Stepwise design of a nanobody against a HipA N-terminal subdomain 1 domain-containing protein

The target is a HipA N-terminal subdomain 1 domain-containing protein, and the binder is a nanobody of 115 residues. Residues are numbered sequentially along each chain as shown.

Target sequence: MLRLKCIGGPLYGQEYSHPYNEFTFLDQHTGKKFVYRKHTLDFKPPQDFFVAESIPRNFAYQLALQVLHSQYLSKN

Starting nanobody: QVQLQESGGGLVQPGGSLRLSCAASGSISSLNLMGWYRQPPGKQREWVATILNNGEKMYADSVKGRFAISRDNAKNTVYLQMNDLKPEDTAVYYCNAAKGRSLSWGQGTQVTVSS

Modelled complex:
């Protein structure tokens, strides 16, 4: 069971548990489907995320950085 | 280096509107993305909205349909239009910008929604 933070889409910033490297989420407010895929981003150490398919690859790192840093600032 | 300054916060009644501004000290056209976060009293800082430099916009579920993010490159400013405000929107609102592996944050502006 993978338990990873989601990047982009309706689950952005939330942790999601799923047994596989890919899942589809139905946003019940809009009826739209969002595909999430596991990606390893090159933090130190590397970290895995479920990244929305709609997110251009070059934005995934910055979106993940924002989530991680905002959570860090909340604890301090 | 980009410095960010938020403004436009204040006290407003439920159902009211506010527009927050985030002025940058340098060009925002070179940034990968800008966004808004908020920290409610006693809670963790949470994501609100993001605008990518390709124009794509994203919103947290709790604000969809009520909040709108926008940018004005000529003024180096990002806005958050907040409509139909609710008491749970009470928080310090922070502007954020990212380029590469760098982040910048503003100092925050207080929004209080109370009856």
């Amino acid at each position: 069971m993978l338990r990873l933070k989601c990047i982009g889409g309706p689950l952005y910033g939330q942790e999601y548990s799923h047994p596989y490297n890919e899942f589809t989420f139905l946003d019940q407010h809009t009826g739209k489907k969002f595909v999430y895929r596991k990606h390893t981003l090159d933090f130190k150490p590397p970290q895995d995320f479920f990244v929305a398919e709609s997110i251009p690859r070059n934005f995934a790192y910055q979106l993940a950085l924002q989530v991680l840093h905002s959570q860090y600032l909340s604890k301090n | 280096q980009v410095q960010l300054q938020e403004s436009g916060g204040g006290l407003v009644q439920p159902g009211g509107s506010l527009r927050l501004s985030c002025a940058a000290s340098g060009s925002i056209s070179s940034l990968n993305l800008m966004g808004w976060y908020r920290q409610p009293p006693g809670k963790q800082r949470e994501w609100v909205a993001t605008i990518l430099n390709n124009g794509e916009k994203m919103y947290a579920d709790s604000v969809k349909g009520r909040f709108a993010i926008s940018r004005d490159n000529a003024k180096n400013t990002v806005y958050l239009q907040m409509n139909d405000l609710k008491p749970e929107d009470t928080a310090v609102y922070y502007c954020n910008a990212a380029k590469g592996r760098s982040l910048s944050w503003g100092q925050g502006t207080q929004v209080t929604v109370s009856s």

The starting design sits mainly on helical residues of the target between N58 and S74. From CDR1, the binder's N32 and L33 lie against the target's F59, Q62, L63 and Q66. In CDR2, L52, N53 and N54 touch F59, while M58 meets L63. In CDR3, N96 hydrogen-bonds to Q66, R101 forms a salt bridge with D42 and also bonds to Y61, and L103 rests on L65, Q66 and H69. The framework takes part too: R45 and W105 cover L73, W105 hydrogen-bonds to H69, and Y37 lies on Q66 and S70.

All structures and outcomes here are computed, not measured: each change in binding reflects how a structure prediction model scores the interface of that variant. Each step mutates the reference, meaning the best design so far. A variant predicted to improve on the reference replaces it; otherwise its mutations are dropped.

1. The first step combines L33I in CDR1, E56L in CDR2 and G100D in CDR3. The variant is predicted to bind about as tightly as the reference, so the starting design stays in place. I33 gains contact with the target's F59 but loses Q66, keeping Q62 and L63. L56 remains at the edge of the interface, near S54 and I55. D100 still hydrogen-bonds to Q62 through its backbone, a contact that does not depend directly on the side chain. The small rearrangement fits the level result.

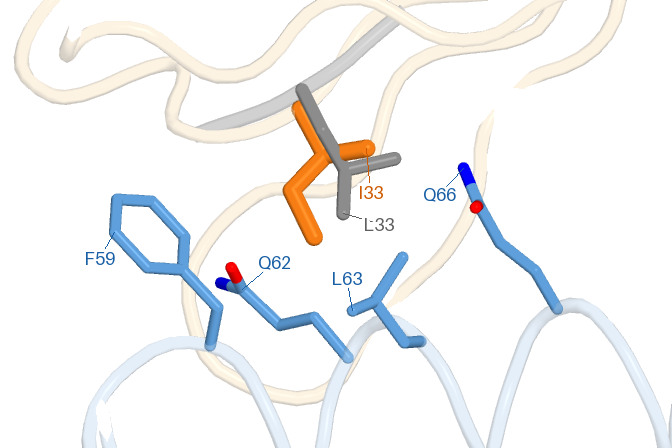
Close-up of L33I, with the old side chain in gray, the new one in orange and the target's F59, Q62, L63 and Q66 in blue. The close-ups each come from a single predicted structure, whose polar contacts are dashed; the text goes by what most predictions agree on, which may be fewer bonds.

2. Three mutations again arrive together: L33V in CDR1, K57L in CDR2 and L103I in CDR3. The combination is predicted to bind more tightly, and all three are carried into the new reference. V33 keeps the old contacts with the target's Q62, L63 and Q66, and I103 keeps L65, Q66 and H69. Residue 57 has no steady contact with the target before or after. The listed contacts therefore do not explain the gain, nor do they show which mutation matters most.

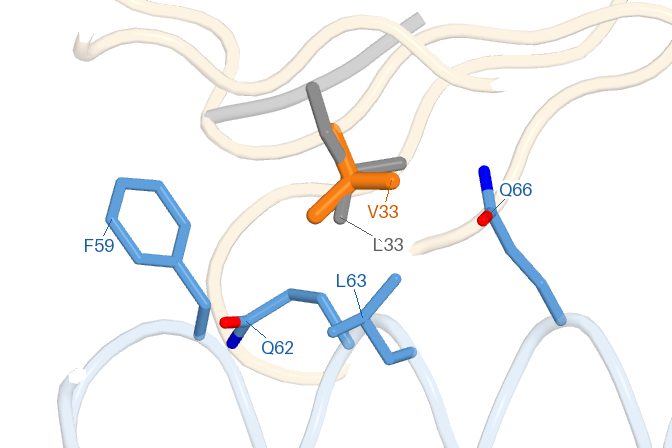
Close-up of L33V beside the target's F59, Q62, L63 and Q66.

3. V33I, in CDR1, is tested alone. It is predicted to bind more weakly than the reference, so V33 stays. I33 holds the target's Q62, L63 and Q66 and even adds F59, while the binder's L52 in CDR2 loses its contact with L63. An extra contact at the mutated residue does not guarantee a better interface. The lost L52 contact may contribute, but the contacts give no full explanation.

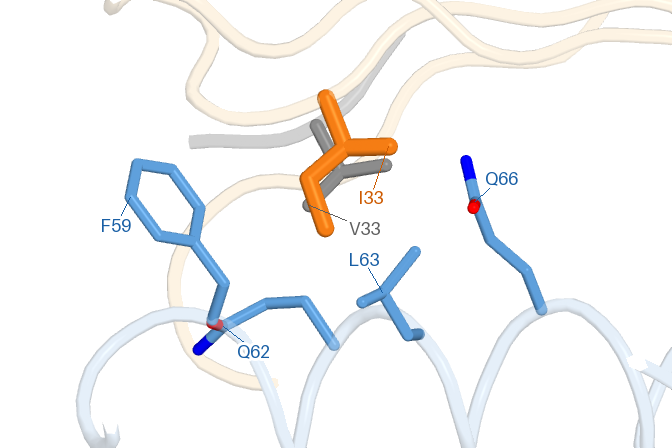
Close-up of V33I beside the target's F59, Q62, L63 and Q66.

4. G35D, at the end of CDR1, is also a single mutation. It is predicted to diminish binding severely, and G35 is retained. In the reference, G35 only grazes the target's Q66. With D35, the model no longer settles on a reliable placement of the nanobody, so there are no new contacts to interpret. A likely reason is that aspartate brings bulk and negative charge to a position that had no side chain.

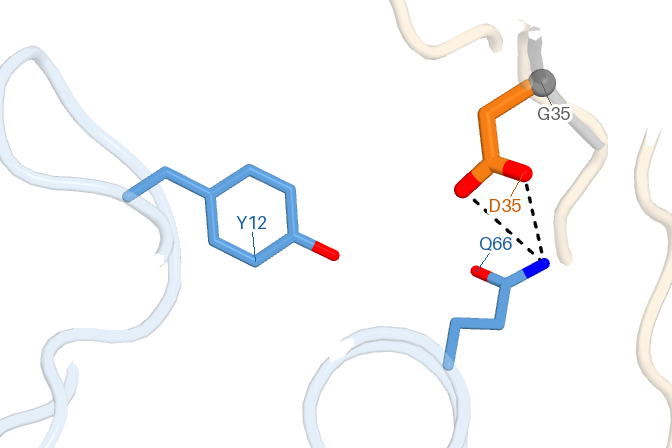
Close-up of G35D near the target's Y12 and Q66.

5. This step changes CDR3 at three positions, with N96H, R101F and I103W. The variant is predicted to bind far more weakly, and the reference is unchanged. Before the change, N96 hydrogen-bonds to the target's Q66, R101 pairs with D42 and bonds to Y61, and I103 lies on L65, Q66 and H69. None of these can be traced in the variant, whose predicted position is unreliable. Two added aromatic rings and the loss of arginine's charge may all contribute, but the step cannot separate them.

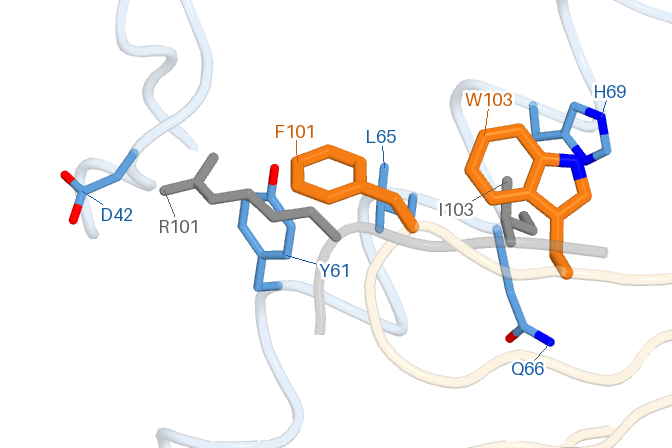
Close-up of R101F and I103W near the target's D42, Y61, L65, Q66 and H69.

6. R101I, in CDR3, isolates one of those positions. Predicted binding is weaker than the reference's, and R101 is kept. Arginine makes a salt bridge with the target's D42, a hydrogen bond to the backbone of D42 and another to Y61. I101 keeps only its packing against Y61. The likely reason is plain: isoleucine has neither the charge nor the hydrogen-bonding groups to replace those polar contacts.

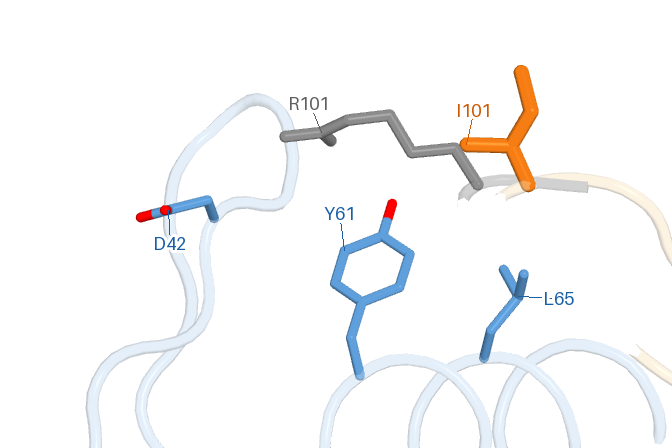
Close-up of R101I near the target's D42, Y61 and L65.

7. V33L, in CDR1, restores the leucine of the starting design by itself. It is predicted to leave binding essentially unchanged, so the reference keeps V33. L33 touches the same target residues, Q62, L63 and Q66, although the neighboring N32 loses a hydrogen bond to Q62. Since leucine and isoleucine are similar in size, bulk alone does not account for the weaker prediction for I33.

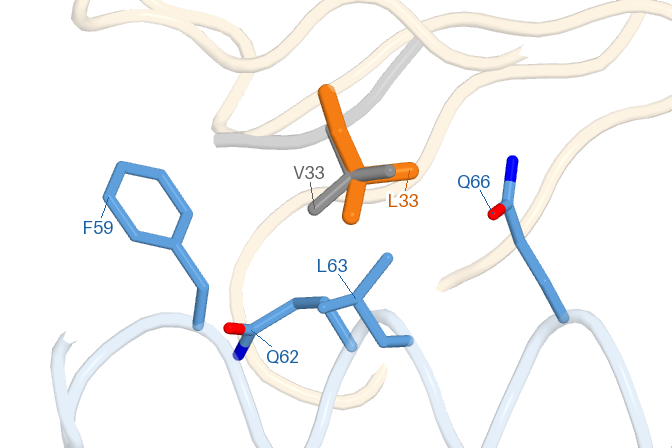
Close-up of V33L beside the target's F59, Q62, L63 and Q66.

8. N32Q in CDR1 is paired with N96T in CDR3. Together they are predicted to boost binding, and both enter the new reference. Q32 still packs on the target's F59 and Q62 and hydrogen-bonds to Q62, and its side chain now also bonds to the backbone of N58. Meanwhile, T96 packs on Q66 but gives up asparagine's hydrogen bond to it, and V33 gains contact with F59. Glutamine has the same amide group as asparagine on a longer side chain, which may help it reach N58. The pair was not split, so credit remains shared.

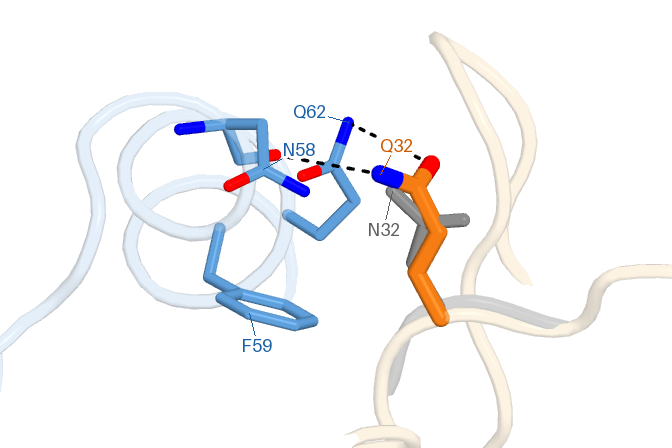
Close-up of N32Q near the target's N58, F59 and Q62.

9. Q32W in CDR1 joins G100L and R101Y in CDR3. This trio is predicted to bind far more weakly, leaving the reference as it was. The reference has Q32 bonded to the target's N58 backbone and to Q62, the backbone of G100 bonded to Q62, and R101 bonded to D42 and Y61. For the variant, the model finds no dependable arrangement. All three new side chains are bulky, and two replace polar or charged contacts, but the individual effects are unknown.

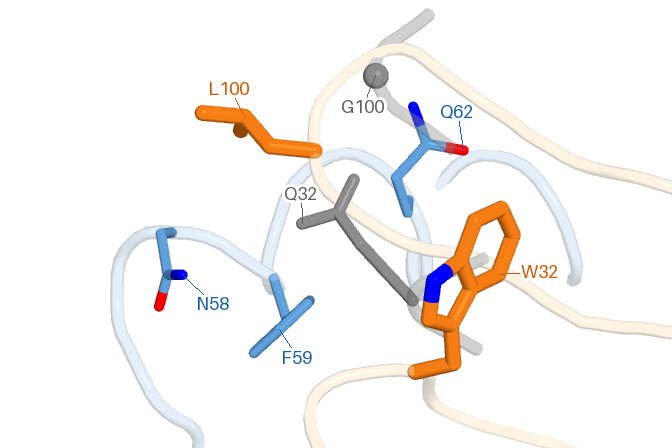
Close-up of Q32W and G100L near the target's N58, F59 and Q62.

10. I103V, in CDR3, is a single mutation that trims one carbon from the side chain. The variant is predicted to bind more tightly and becomes the new reference. V103 still packs on the target's L65 and H69 but no longer on Q66. At the same time, the binder's T96 gains a hydrogen bond to Q66. One reading is that the smaller residue leaves room for this polar contact while keeping the greasy one with L65.

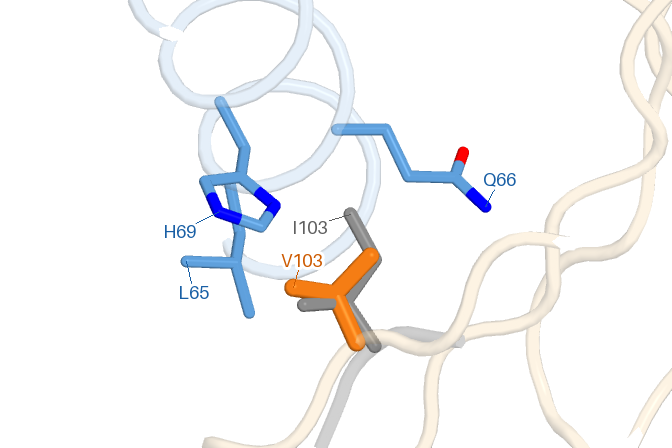
Close-up of I103V near the target's L65, Q66 and H69.

11. R101K and S102N change adjacent CDR3 residues. Their combination is predicted to bind more weakly, so R101 and S102 remain. K101 packs on the target's Y61 but loses arginine's salt bridge and hydrogen bond to D42, as well as its bond to Y61. N102, like S102, makes only slight contact with L65. The lost polar contacts may explain the drop, though the part played by S102N is not isolated.

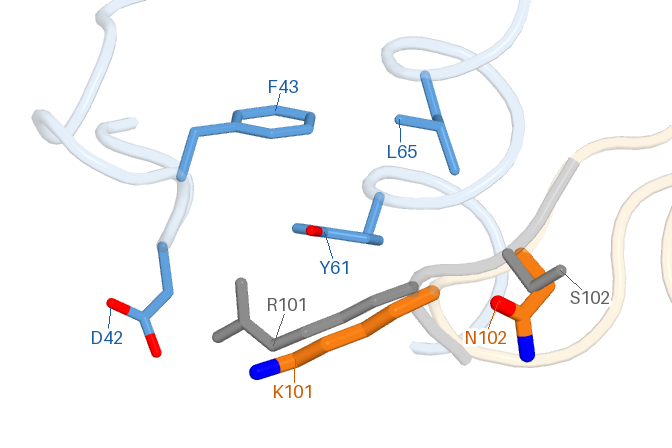
Close-up of R101K and S102N near the target's D42, F43, Y61 and L65.

12. Q32N and V33L in CDR1 are combined with L57A in CDR2. The variant is predicted to bind much more weakly, and none of the mutations is kept. N32 retains its contacts with the target's F59 and Q62, but L33 loses F59, Q66 and a backbone hydrogen bond to Q66. Residue 57 still has no steady contact. Elsewhere, N54 loses F59, T96 loses Q66 and V103 loses H69. The damage is spread across the interface, and no single mutation can be blamed.

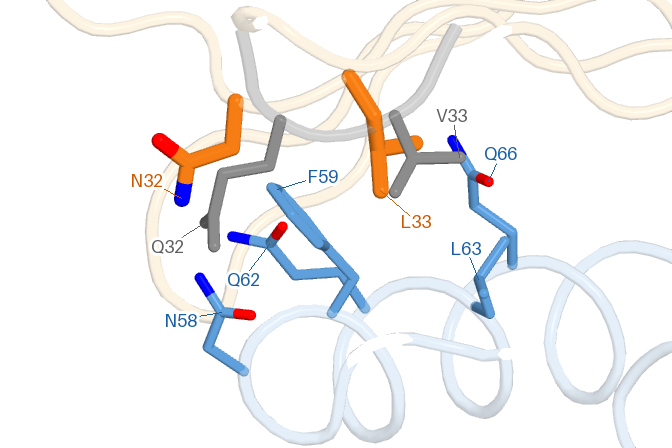
Close-up of V33L and Q32N near the target's N58, F59, Q62, L63 and Q66.

13. E56Q in CDR2 comes with A98G and R101K in CDR3. The trio is predicted to strengthen binding, and all three mutations pass into the new reference. Q56 gains a side-chain hydrogen bond to the backbone of the target's S54. G98 loses most of alanine's contact with Q62 and Q66, and K101 keeps Y61 but not D42. There are other losses, including Q32's contacts with Q62, and other gains: the backbone of S102 bonds to Q62, L52 reaches L63 and M58 reaches G8. These gains may outweigh the losses, but the step does not show that lysine alone is an improvement.

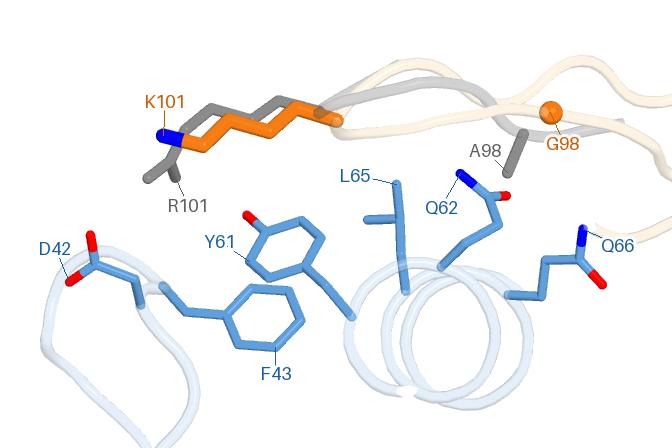
Close-up of R101K and A98G near the target's D42, F43, Y61, Q62, L65 and Q66.

14. V33W in CDR1 is introduced with T50F and N54M in CDR2. Predicted binding falls sharply, and the reference stands. There, V33 packs on the target's Q62, L63 and Q66, T50 only brushes Y12 and L63, and N54 packs on F59. The variant has no trustworthy predicted pose. Three larger side chains, two of them aromatic, may crowd this part of the interface, although their effects cannot be separated.

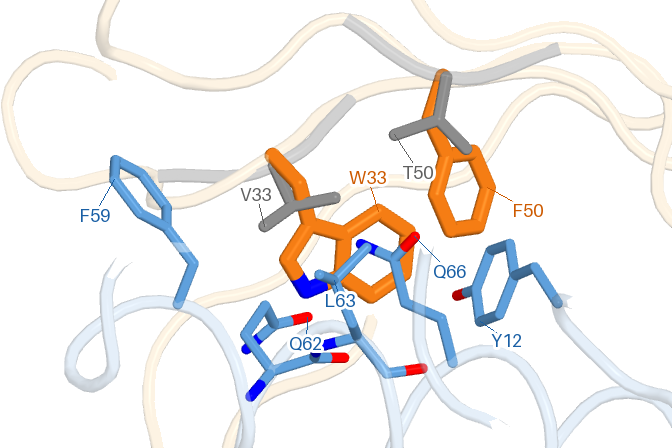
Close-up of V33W and T50F, with the variant laid onto the earlier design's pose near the target's Y12, F59, Q62, L63 and Q66.

15. V33L in CDR1 returns, now with S102E in CDR3. The pair is predicted to bind more weakly, and both mutations are dropped. L33 keeps its packing on the target's Q62, L63 and Q66 but loses the backbone hydrogen bond to Q66. E102 retains the backbone bond to Q62. Other contacts shift both ways: T96 gains a bond to Q66, while L52 loses L63 and M58 loses I55. This mixed picture does not single out a cause.

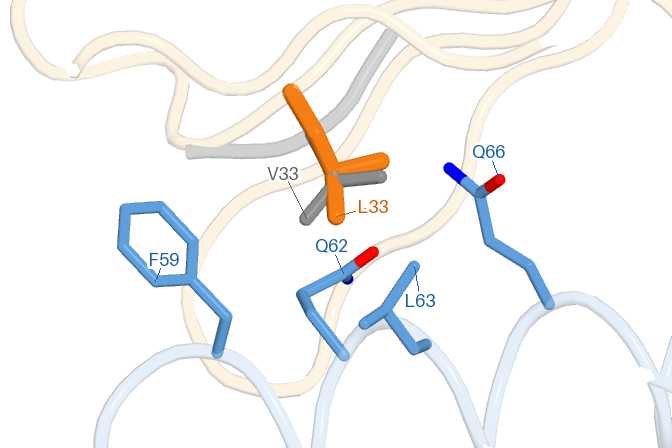
Close-up of V33L beside the target's F59, Q62, L63 and Q66.

16. T50I in CDR2 is joined by T96N and S102L in CDR3. The variant is predicted to bind far more weakly, so the reference is retained. I50 loses even threonine's light touch on the target, N96 barely meets Q66, and L102 loses the backbone hydrogen bond to Q62. The framework residue Y37 also loses its bonds to Y12 and the backbone of V67. These broad losses fit the large drop, but the responsible mutation is not identified.

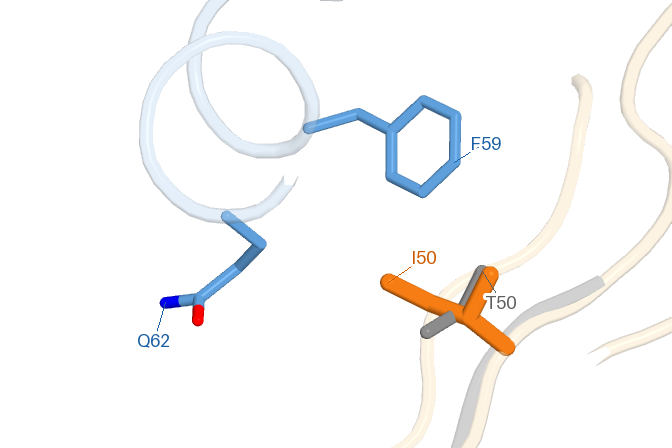
Close-up of T50I, with the old binder laid onto the new pose near the target's F59 and Q62.

The overall best design is therefore the variant from step 13, predicted to bind much more tightly than the starting nanobody. It carries N32Q, L33V, E56Q, K57L, N96T, A98G, R101K and L103V.

Final nanobody: QVQLQESGGGLVQPGGSLRLSCAASGSISSLQVMGWYRQPPGKQREWVATILNNGQLMYADSVKGRFAISRDNAKNTVYLQMNDLKPEDTAVYYCTAGKGKSVSWGQGTQVTVSS

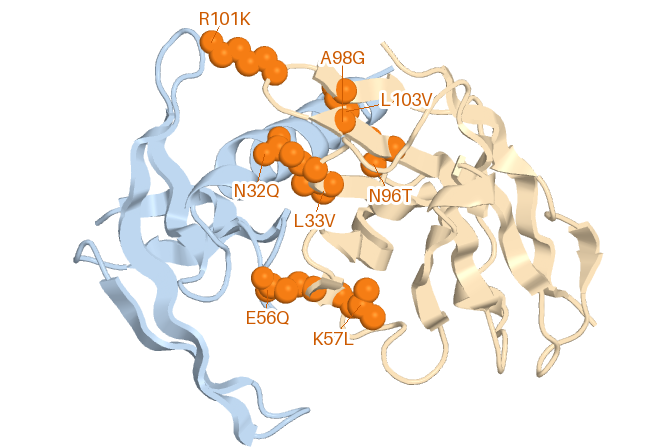
The whole final complex, with the target in pale blue, the binder in pale orange and the side chains that differ from the start as orange spheres.

What this target wants from a binder

The predictions favor a compact, greasy center with polar contacts around it. At binder position 33, a modest aliphatic side chain suits the target's Q62, L63 and Q66. Valine is the choice carried forward, leucine alone is about equal, and isoleucine alone is weaker. At position 103, valine is favored over isoleucine against L65 and H69.

Around this center, Q32 can bond to the backbone of N58, T96 packs on Q66, and Q56 can bond to the backbone of S54. Each was adopted in a combination, so its separate value is uncertain. Position 101 favors a polar, charged residue over isoleucine. Arginine can reach D42, while lysine appears in both a weaker and a stronger combination, so its value seems to depend on its partners.

Several contacts in the final model come from binder residues that were never varied. L52 and N53 cover F59, M58 meets L63, R45 and W105 cover L73, W105 bonds to H69, and K64 forms a salt bridge with D27. These are sensible residues to preserve, though their importance is untested.

The clearest warning is against aspartate at position 35, where the single mutation is predicted to be severely harmful. Large aromatic residues at positions 32, 33, 50, 101 and 103 appear only in combinations that fail badly, so they call for caution rather than a firm rule. Finally, counting contacts is not enough: isoleucine at position 33 gains one and is still predicted to bind more weakly.